The surface this binder covers on Mediator of RNA polymerase II transcription subunit 31, from Saccharomycetales, is mostly helical and rich in tyrosines, with charged side chains scattered among them. The binder is a 90-residue, four-helix minibinder. All the structures and binding effects here were computed, not measured.

Target sequence: MEQPVQEDVLPTRWEVELEFVQSLANLNYLNYLAQNKYLDDLRFMSYLNYLYNYWSLPSNAKFLIYPNCLQILHLLLFSKDDYFKNHIVQREFADTFMNQMVENWQKDKI

Starting binder sequence: SEEEEEEEEEEEIERLLGDEGLSYEEVLDVLLEVLEKGGKGNKEMYKEMAEQRIALIEKSIEAAEDDEERYLYSQALNRAEAFLKYFLSR

Structure prediction before any mutation:
Amino acid sequence: MEQPVQEDVLPTRWEVELEFVQSLANLNYLNYLAQNKYLDDLRFMSYLNYLYNYWSLPSNAKFLIYPNCLQILHLLLFSKDDYFKNHIVQREFADTFMNQMVENWQKDKI
Amino acid sequence: SEEEEEEEEEEEIERLLGDEGLSYEEVLDVLLEVLEKGGKGNKEMYKEMAEQRIALIEKSIEAAEDDEERYLYSQALNRAEAFLKYFLSR
């Protein structure tokens, strides 16, 4: 009689990154990360840059069910003078941006 | 010319992935290390975010009128729940 083998089902590294990259679209969480200086950690920002490059490739982006996280990453990494990164720490900015994202995301930001 | 531009783009992306002296797997390890430093506060905030994301996915499942679409959102739900459990256990 064979005993059942229980294996803990853990997410693969690919699944972990897929879930984490999409979490960055939640501006409340991103505000928390900013307030706790994660966006000041160079290793963390290097990792975000890696995620942006990987998930921006069309063959990988197709797995993003809500792909607005790529727009958020782009703002974090490439906004002029780090404007988005330096302002997302402010709750009022994060709340305002979240509301604009729901209503008028396709409008350019100046 | 387009093949050369595409090849150059792919090479640059591979170089970027390697330029920090870390493999793909080592970069993931850096993420987990940084997140664990946040302790209880980070776990609580991630949990709140993940619950909002899970609720959004659940609404998408309810709105799906195609079995294929419903299946894709159900898989996304399973991944989101599995990763939340994984992260909180760290």

The first variant combined the binder mutations E20Q, M45I, Y46M and R53I. Glu20 had grazed target Ser46, Met45 and Tyr46 had shared target Tyr29, and Arg53 had formed a salt bridge with target Glu19. Predicted binding went down sharply. No reliable pose emerged, so the loss of the salt bridge was only one suspect among several.

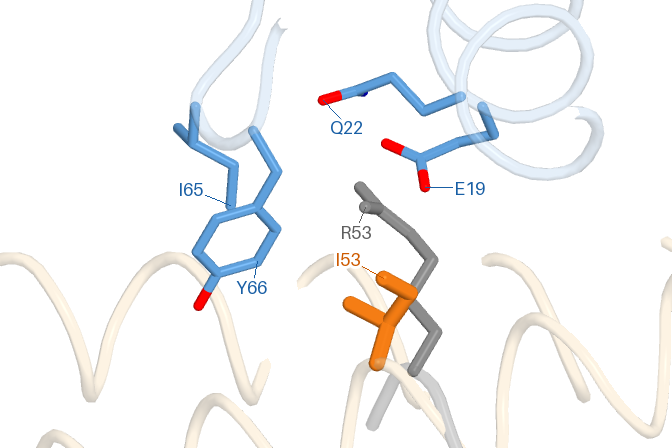
R53I near target Glu19, Gln22, Ile65 and Tyr66, with the old side chain gray, the new one orange and target residues blue. Dashes in these pictures mark polar contacts in a single prediction; the text follows the consensus of the predictions, so the two can differ.

Next came E33D, N42E, A76S and F83Y. On the target, Glu33 had paired with Arg43, Asn42 had hydrogen-bonded to Tyr29, Ala76 had touched Ile65, and Phe83 had covered Val16 and Glu19. The modelled interface was likely far worse than the starting one. The binder could not be placed with confidence, and no single mutation could be blamed.

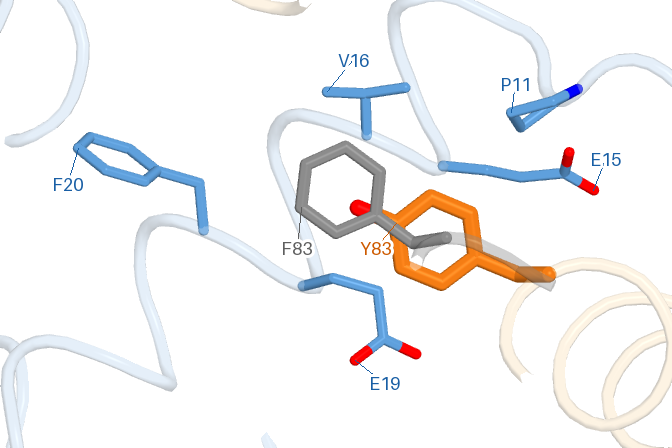
F83Y beside target Pro11, Val16 and Glu19.

E9N and Y46L changed a glutamate with no steady partner and a tyrosine lying against target Ser23 and Tyr29. This variant was predicted to bind more tightly than the start, and both mutations were kept. Leu46 still met target Tyr29, while Asn9 only brushed target Tyr54 and Asn60. The binder's first helix gained packing against target Tyr54 and Leu57, which may have outweighed the loss of hydrogen bonds to target Asn26 and Tyr66.

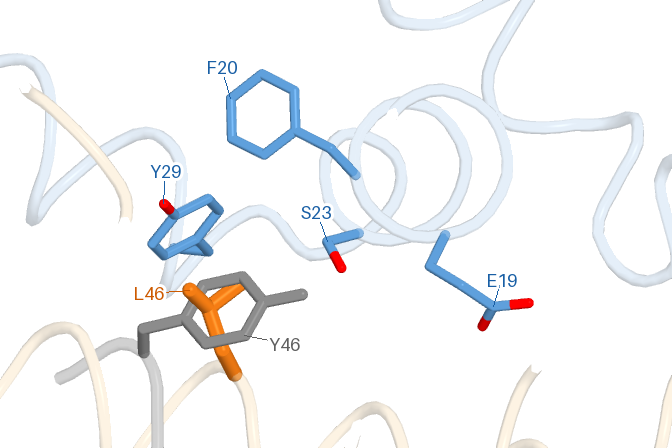
Y46L among target Glu19, Phe20, Ser23 and Tyr29.

V30I and G41K followed. Val30, in the second helix, had sat against target Arg43, Phe44 and Tyr47, and Gly41, in the third, had hardly reached target Tyr32. In predicted binding, the pair was an improvement and was carried forward. Ile30 kept the same partners, Lys41 lay against target Tyr32, and binder Glu26 gained a salt bridge to target Arg43. Either larger side chain could have helped by burying more surface, since even lysine has a long hydrocarbon stem.

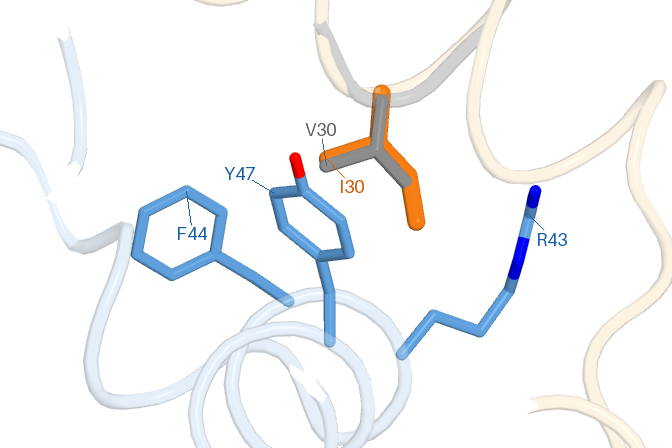
V30I against target Arg43, Phe44 and Tyr47.

I13M and N42G replaced an isoleucine touching target Tyr50 and Tyr54 and the asparagine bonded to target Tyr29. Computed binding stayed about level, and neither was adopted. Met13 reached target Arg13, Trp14 and Tyr54, while Gly42 made only faint contact. Either the hydrogen bond was worth little or the changes offset each other.

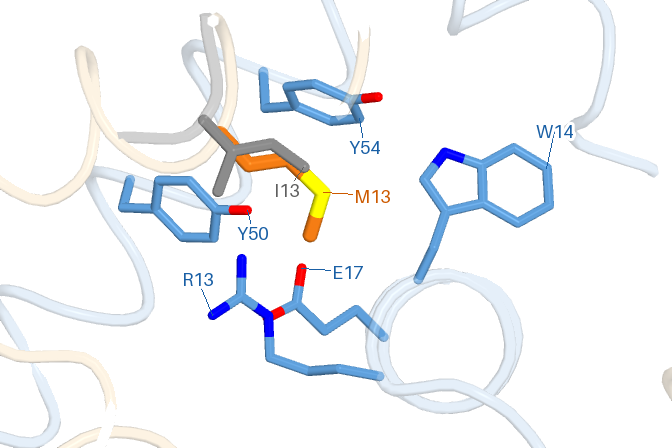
I13M with target Arg13, Trp14, Tyr50 and Tyr54.

L56I and A80Y altered a leucine resting on target Tyr66 and an alanine just within reach of target Glu19. The predicted interface was likely much poorer than that of the best design so far. There was no dependable pose to inspect, though a tyrosine may simply have been too large for the alanine's space.

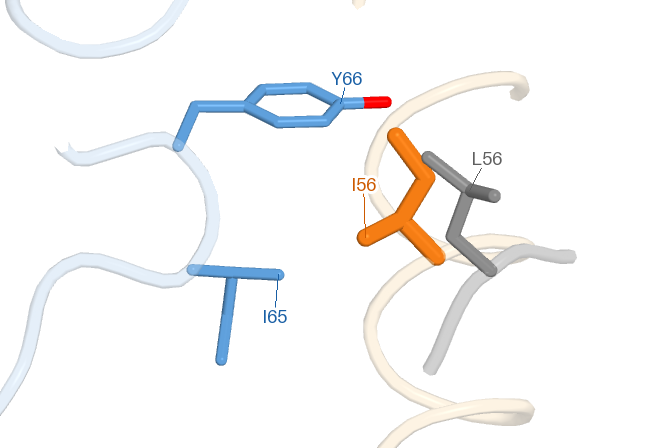
L56I next to target Ile65 and Tyr66.

I30D and Y86K put charges where Ile30 had met target Arg43, Phe44 and Tyr47 and where Tyr86 had covered target Leu10 and Pro11. The variant was expected to bind less tightly. Asp30 formed a salt bridge with target Arg43, binder Glu26 lost its own, and Lys86 hydrogen-bonded to the backbone of target Gln6. The new polar contacts apparently did not repay the nonpolar packing given up.

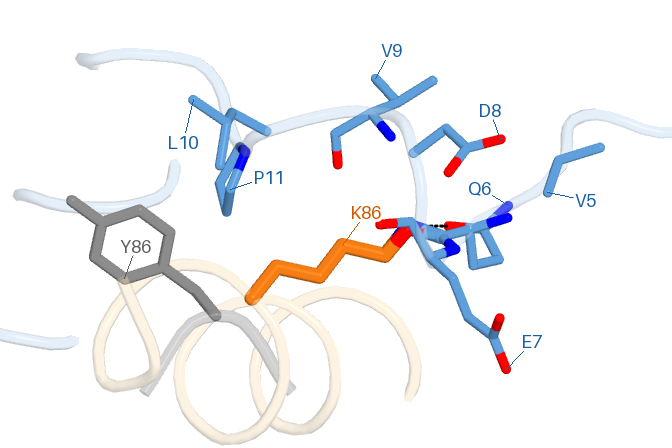
Y86K along the target stretch from Val5 to Pro11.

M45F and Q52R both fell in the third helix, where Met45 had nestled among target Asn28, Tyr29 and Tyr32 and Gln52 had skimmed target Tyr66. For modelled binding, this was a large step backward. No trustworthy pose came out. A rigid ring may have fitted poorly where flexible methionine had sat, but the arginine could also have been responsible.

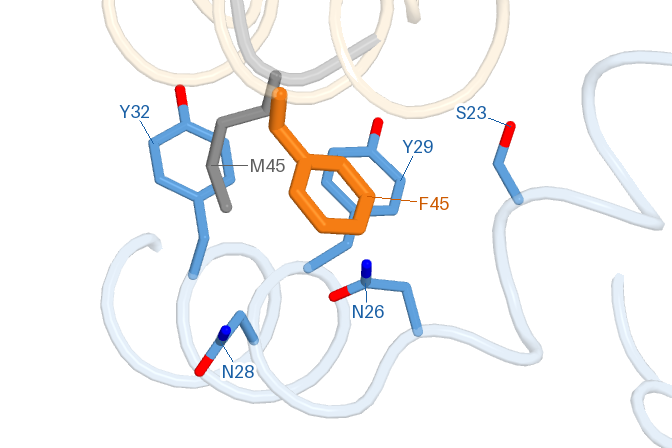
M45F near target Asn28, Tyr29 and Tyr32.

Then came N9M and M49N. In the best design so far, Asn9 hydrogen-bonded to target Tyr54, and Met49 spanned target Ser23, Asn26 and Tyr29. Predicted binding fell steeply. Met9 found no steady partner, and binder Leu16 came away from target Tyr50 and Tyr54. Asn49 bonded to the backbone of target Ser23 but no longer covered Tyr29. Uncovering tyrosines in two separate patches plausibly caused the drop.

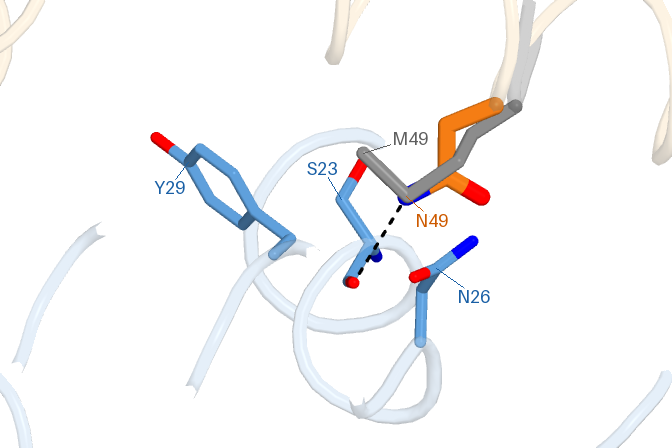
M49N with target Ser23, Asn26 and Tyr29.

E20M and F83Q changed Glu20, which had hydrogen-bonded to target Asn49 and leaned on Tyr50, and Phe83, which had lain over target Val16 and Glu19. The computed interface was likely far worse than that of the best design so far. The binder's placement was uncertain, leaving the lost hydrogen bond and the lost aromatic cover as possible causes.

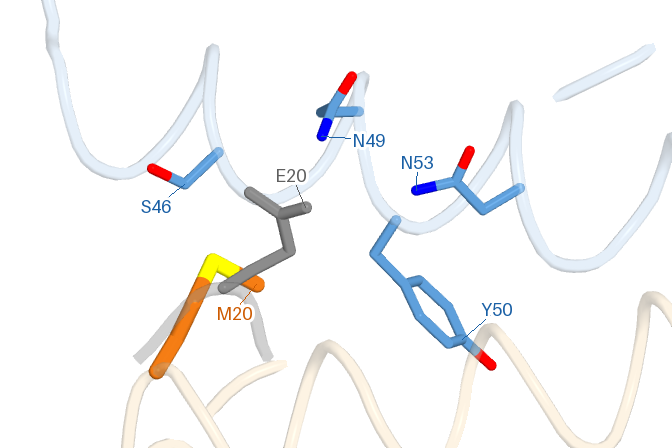
E20M beside target Ser46, Asn49, Tyr50 and Asn53.

E20K and A80S reversed that same glutamate's charge and added a hydroxyl to the alanine near target Glu19. This variant was predicted to bind more weakly. Ser80 gained a hydrogen bond to target Glu19, but Lys20 scarcely reached target Asn49. The glutamate's bond and packing may have been worth more than the serine's new bond.

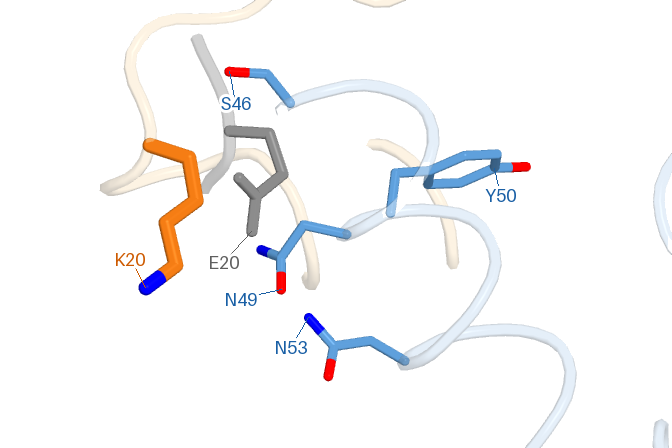
E20K beside target Ser46, Asn49, Tyr50 and Asn53.

N42D and M45A changed two residues that had both contacted target Tyr29 and Tyr32. In terms of predicted binding, they were a major setback. No clear pose was available, but alanine would have left much of those rings uncovered, and aspartate would have added a charge beside them.

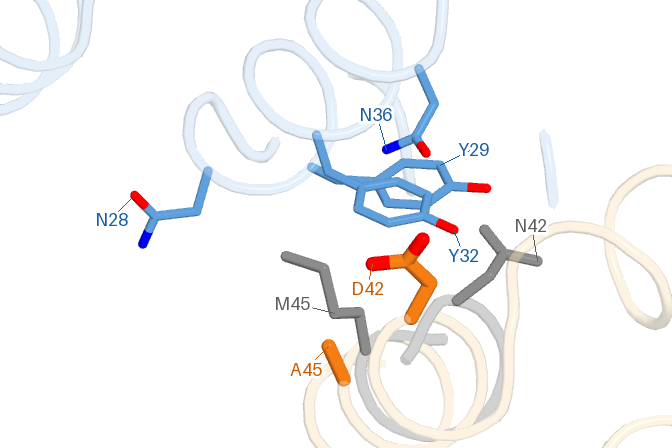
N42D and M45A near target Asn28, Tyr29, Tyr32 and Asn36.

Another variant carried E26D, R53L, L56I and A76E. Glu26 and Arg53 had formed salt bridges with target Arg43 and Glu19, while Leu56 and Ala76 had touched target Tyr66 and Ile65. Modelled binding dropped a long way, and the pose was unresolved. Replacing Arg53 and introducing Ile56 had each featured in an earlier large loss, but neither was tested alone.

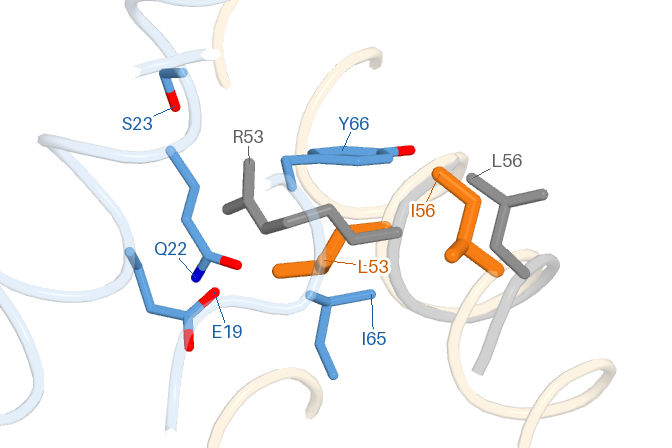
R53L and L56I with target Glu19, Gln22, Ser23, Ile65 and Tyr66.

E2T and R79E involved a glutamate with no steady contact and a fourth-helix arginine lying along target Glu15 and Leu18. The predicted interface was likely much worse than that of the best design so far. Without a credible pose I could only infer a cause, most simply repulsion between the new glutamate and target Glu15 and Glu19.

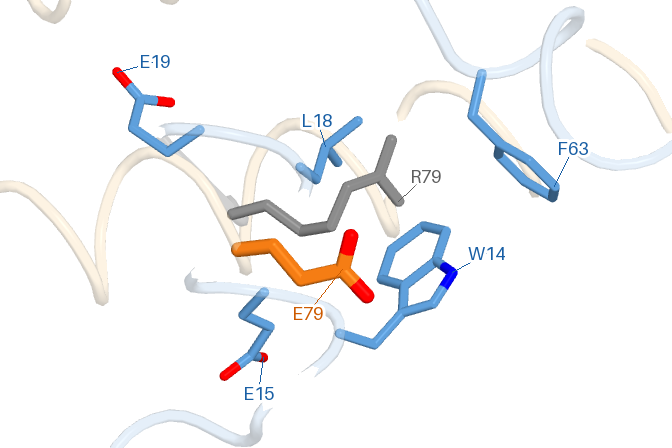
R79E among target Trp14, Glu15, Leu18 and Glu19.

E5D, E12R, L17Q and E20M all lay in the first helix. Glu5 had lacked a partner, Glu12 had grazed target Leu57, Leu17 had met target Tyr50, and Glu20 had bonded to target Asn49. The variant was computed to bind less tightly. Gln17 still touched target Tyr50, but Met20 made only glancing contacts, as did Arg12. Binder Asn9 and Leu16 lost their hold on target Tyr54, suggesting that the helix had loosened.

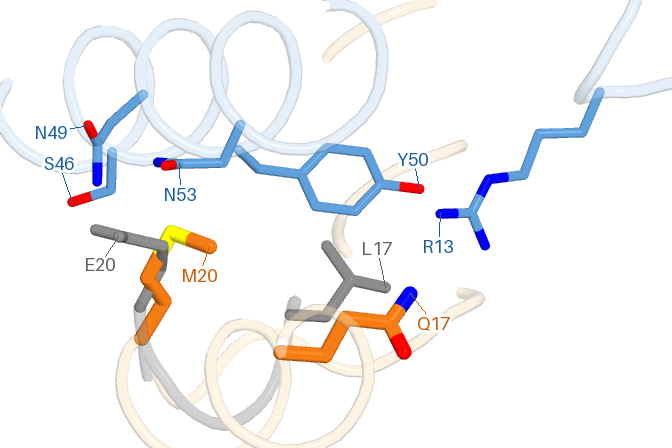
E20M and L17Q near target Ser46, Asn49, Tyr50 and Asn53.

V27A, N42G, M45L and F87L came together. On the target, Val27 had touched Arg13 and Tyr47, Asn42 had bonded to Tyr29, and Met45 had met Asn28, Tyr29 and Tyr32, while Phe87 had no steady partner. For predicted binding this was a step forward, and all four were kept. Leu45 retained methionine's partners, Ala27 stayed on target Tyr47, Gly42 gave up the hydrogen bond, and Leu87 remained unengaged. Binder Tyr24 and Gly39 gained backbone hydrogen bonds to target Arg13 and Tyr32, and Leu31 reached target Phe20. The smaller side chains perhaps let the binder settle closer.

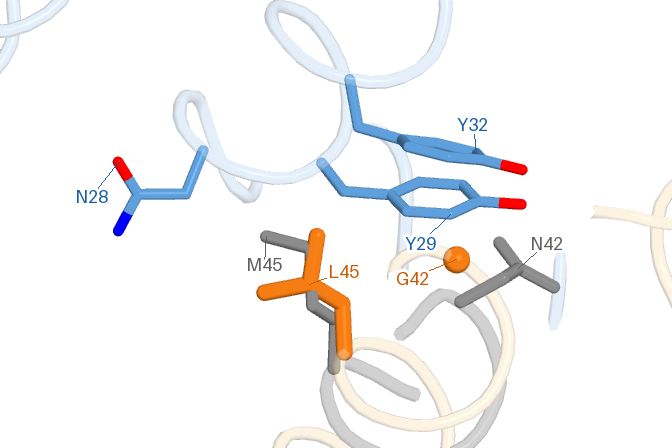
M45L and N42G against target Asn28, Tyr29 and Tyr32.

I30M, V34F, K41I and L45Y were made on that design. Ile30 and Val34 had between them covered target Phe20, Tyr38, Phe44 and Tyr47, while Lys41 and Leu45 had shared target Tyr32. Expected binding went down heavily. All four new residues still made contact, but Met30 lost target Phe44, Phe34 lost target Phe20, and the backbone bonds from binder Tyr24 and Gly39 disappeared. Despite some new contacts elsewhere, the added bulk probably spoiled the fit.

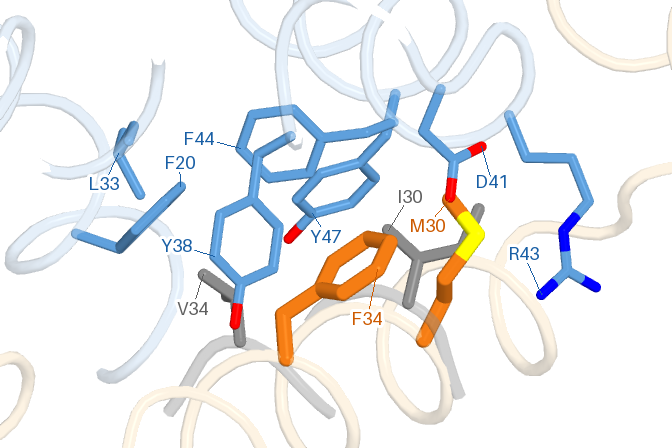
V34F and I30M among target Phe20, Tyr38, Phe44 and Tyr47.

I13M and G39D changed the isoleucine on target Tyr50 and Tyr54 and the loop glycine whose backbone bonded to target Tyr32. The modelled interface was likely equal to that of the best design so far, which stayed in place. Met13 added contact with target Arg13, and Asp39 added packing and another hydrogen bond to target Tyr32, while binder Asn9 lost its bond to target Tyr54. The contacts did not clearly explain the lack of a gain.

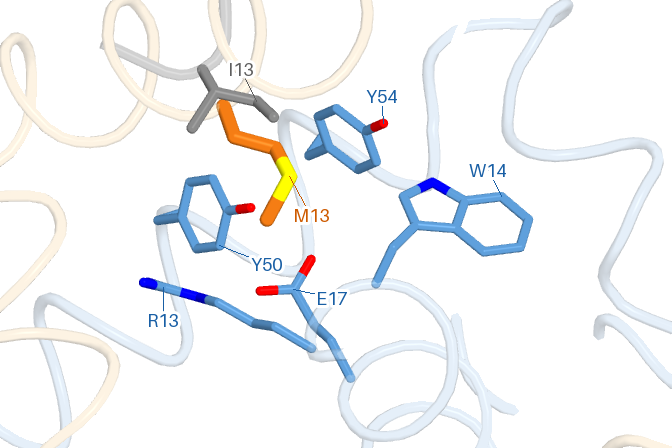
I13M with target Arg13, Trp14, Tyr50 and Tyr54.

The best design overall carried E9N, V27A, V30I, G41K, N42G, M45L, Y46L and F87L. It had a confidently modelled interface and was predicted to bind far better than the start.

Final binder sequence: SEEEEEEENEEEIERLLGDEGLSYEEALDILLEVLEKGGKKGKELLKEMAEQRIALIEKSIEAAEDDEERYLYSQALNRAEAFLKYLLSR

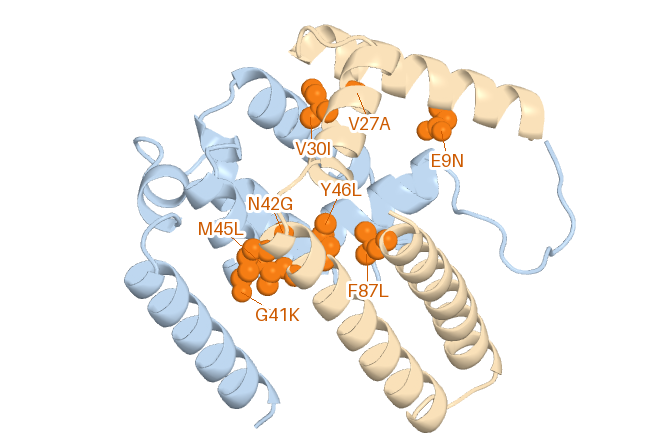
The final complex, with the target pale blue, the binder pale orange and side chains that differ from the start as orange spheres.

What the predictions favored was mostly medium-sized nonpolar side chains over the target's aromatic rings. Binder Ile13, Leu16 and Leu17 covered the patch around target Tyr50 and Tyr54. Binder Ile30, Leu31 and Val34 covered target Phe20, Tyr38, Phe44 and Tyr47, and binder Leu45, Leu46 and Met49, with Lys41, covered target Tyr29 and Tyr32. Farther along, binder Leu56 and Ala76 met target Tyr66 and Ile65, and the rings of binder Phe83 and Tyr86 lay on target Val16 and Pro11. Small residues sufficed at binder positions 27 and 42, and methionine appeared tolerable at 13.

Around that packing, the favored designs kept matched polar partners: binder Glu20 for target Asn49, Glu26 for target Arg43, and Arg53 and Arg79 by the target's acidic Glu19 and Glu15. The predictions went against variants with aromatic bulk at binder positions 34, 45 or 80, alanine at 45, an acid at 79, or polar replacements for the packing residues at 30, 49, 83 or 86, even where a new hydrogen bond or salt bridge formed. Because the mutations always came in groups, each of these single-position preferences remains an inference.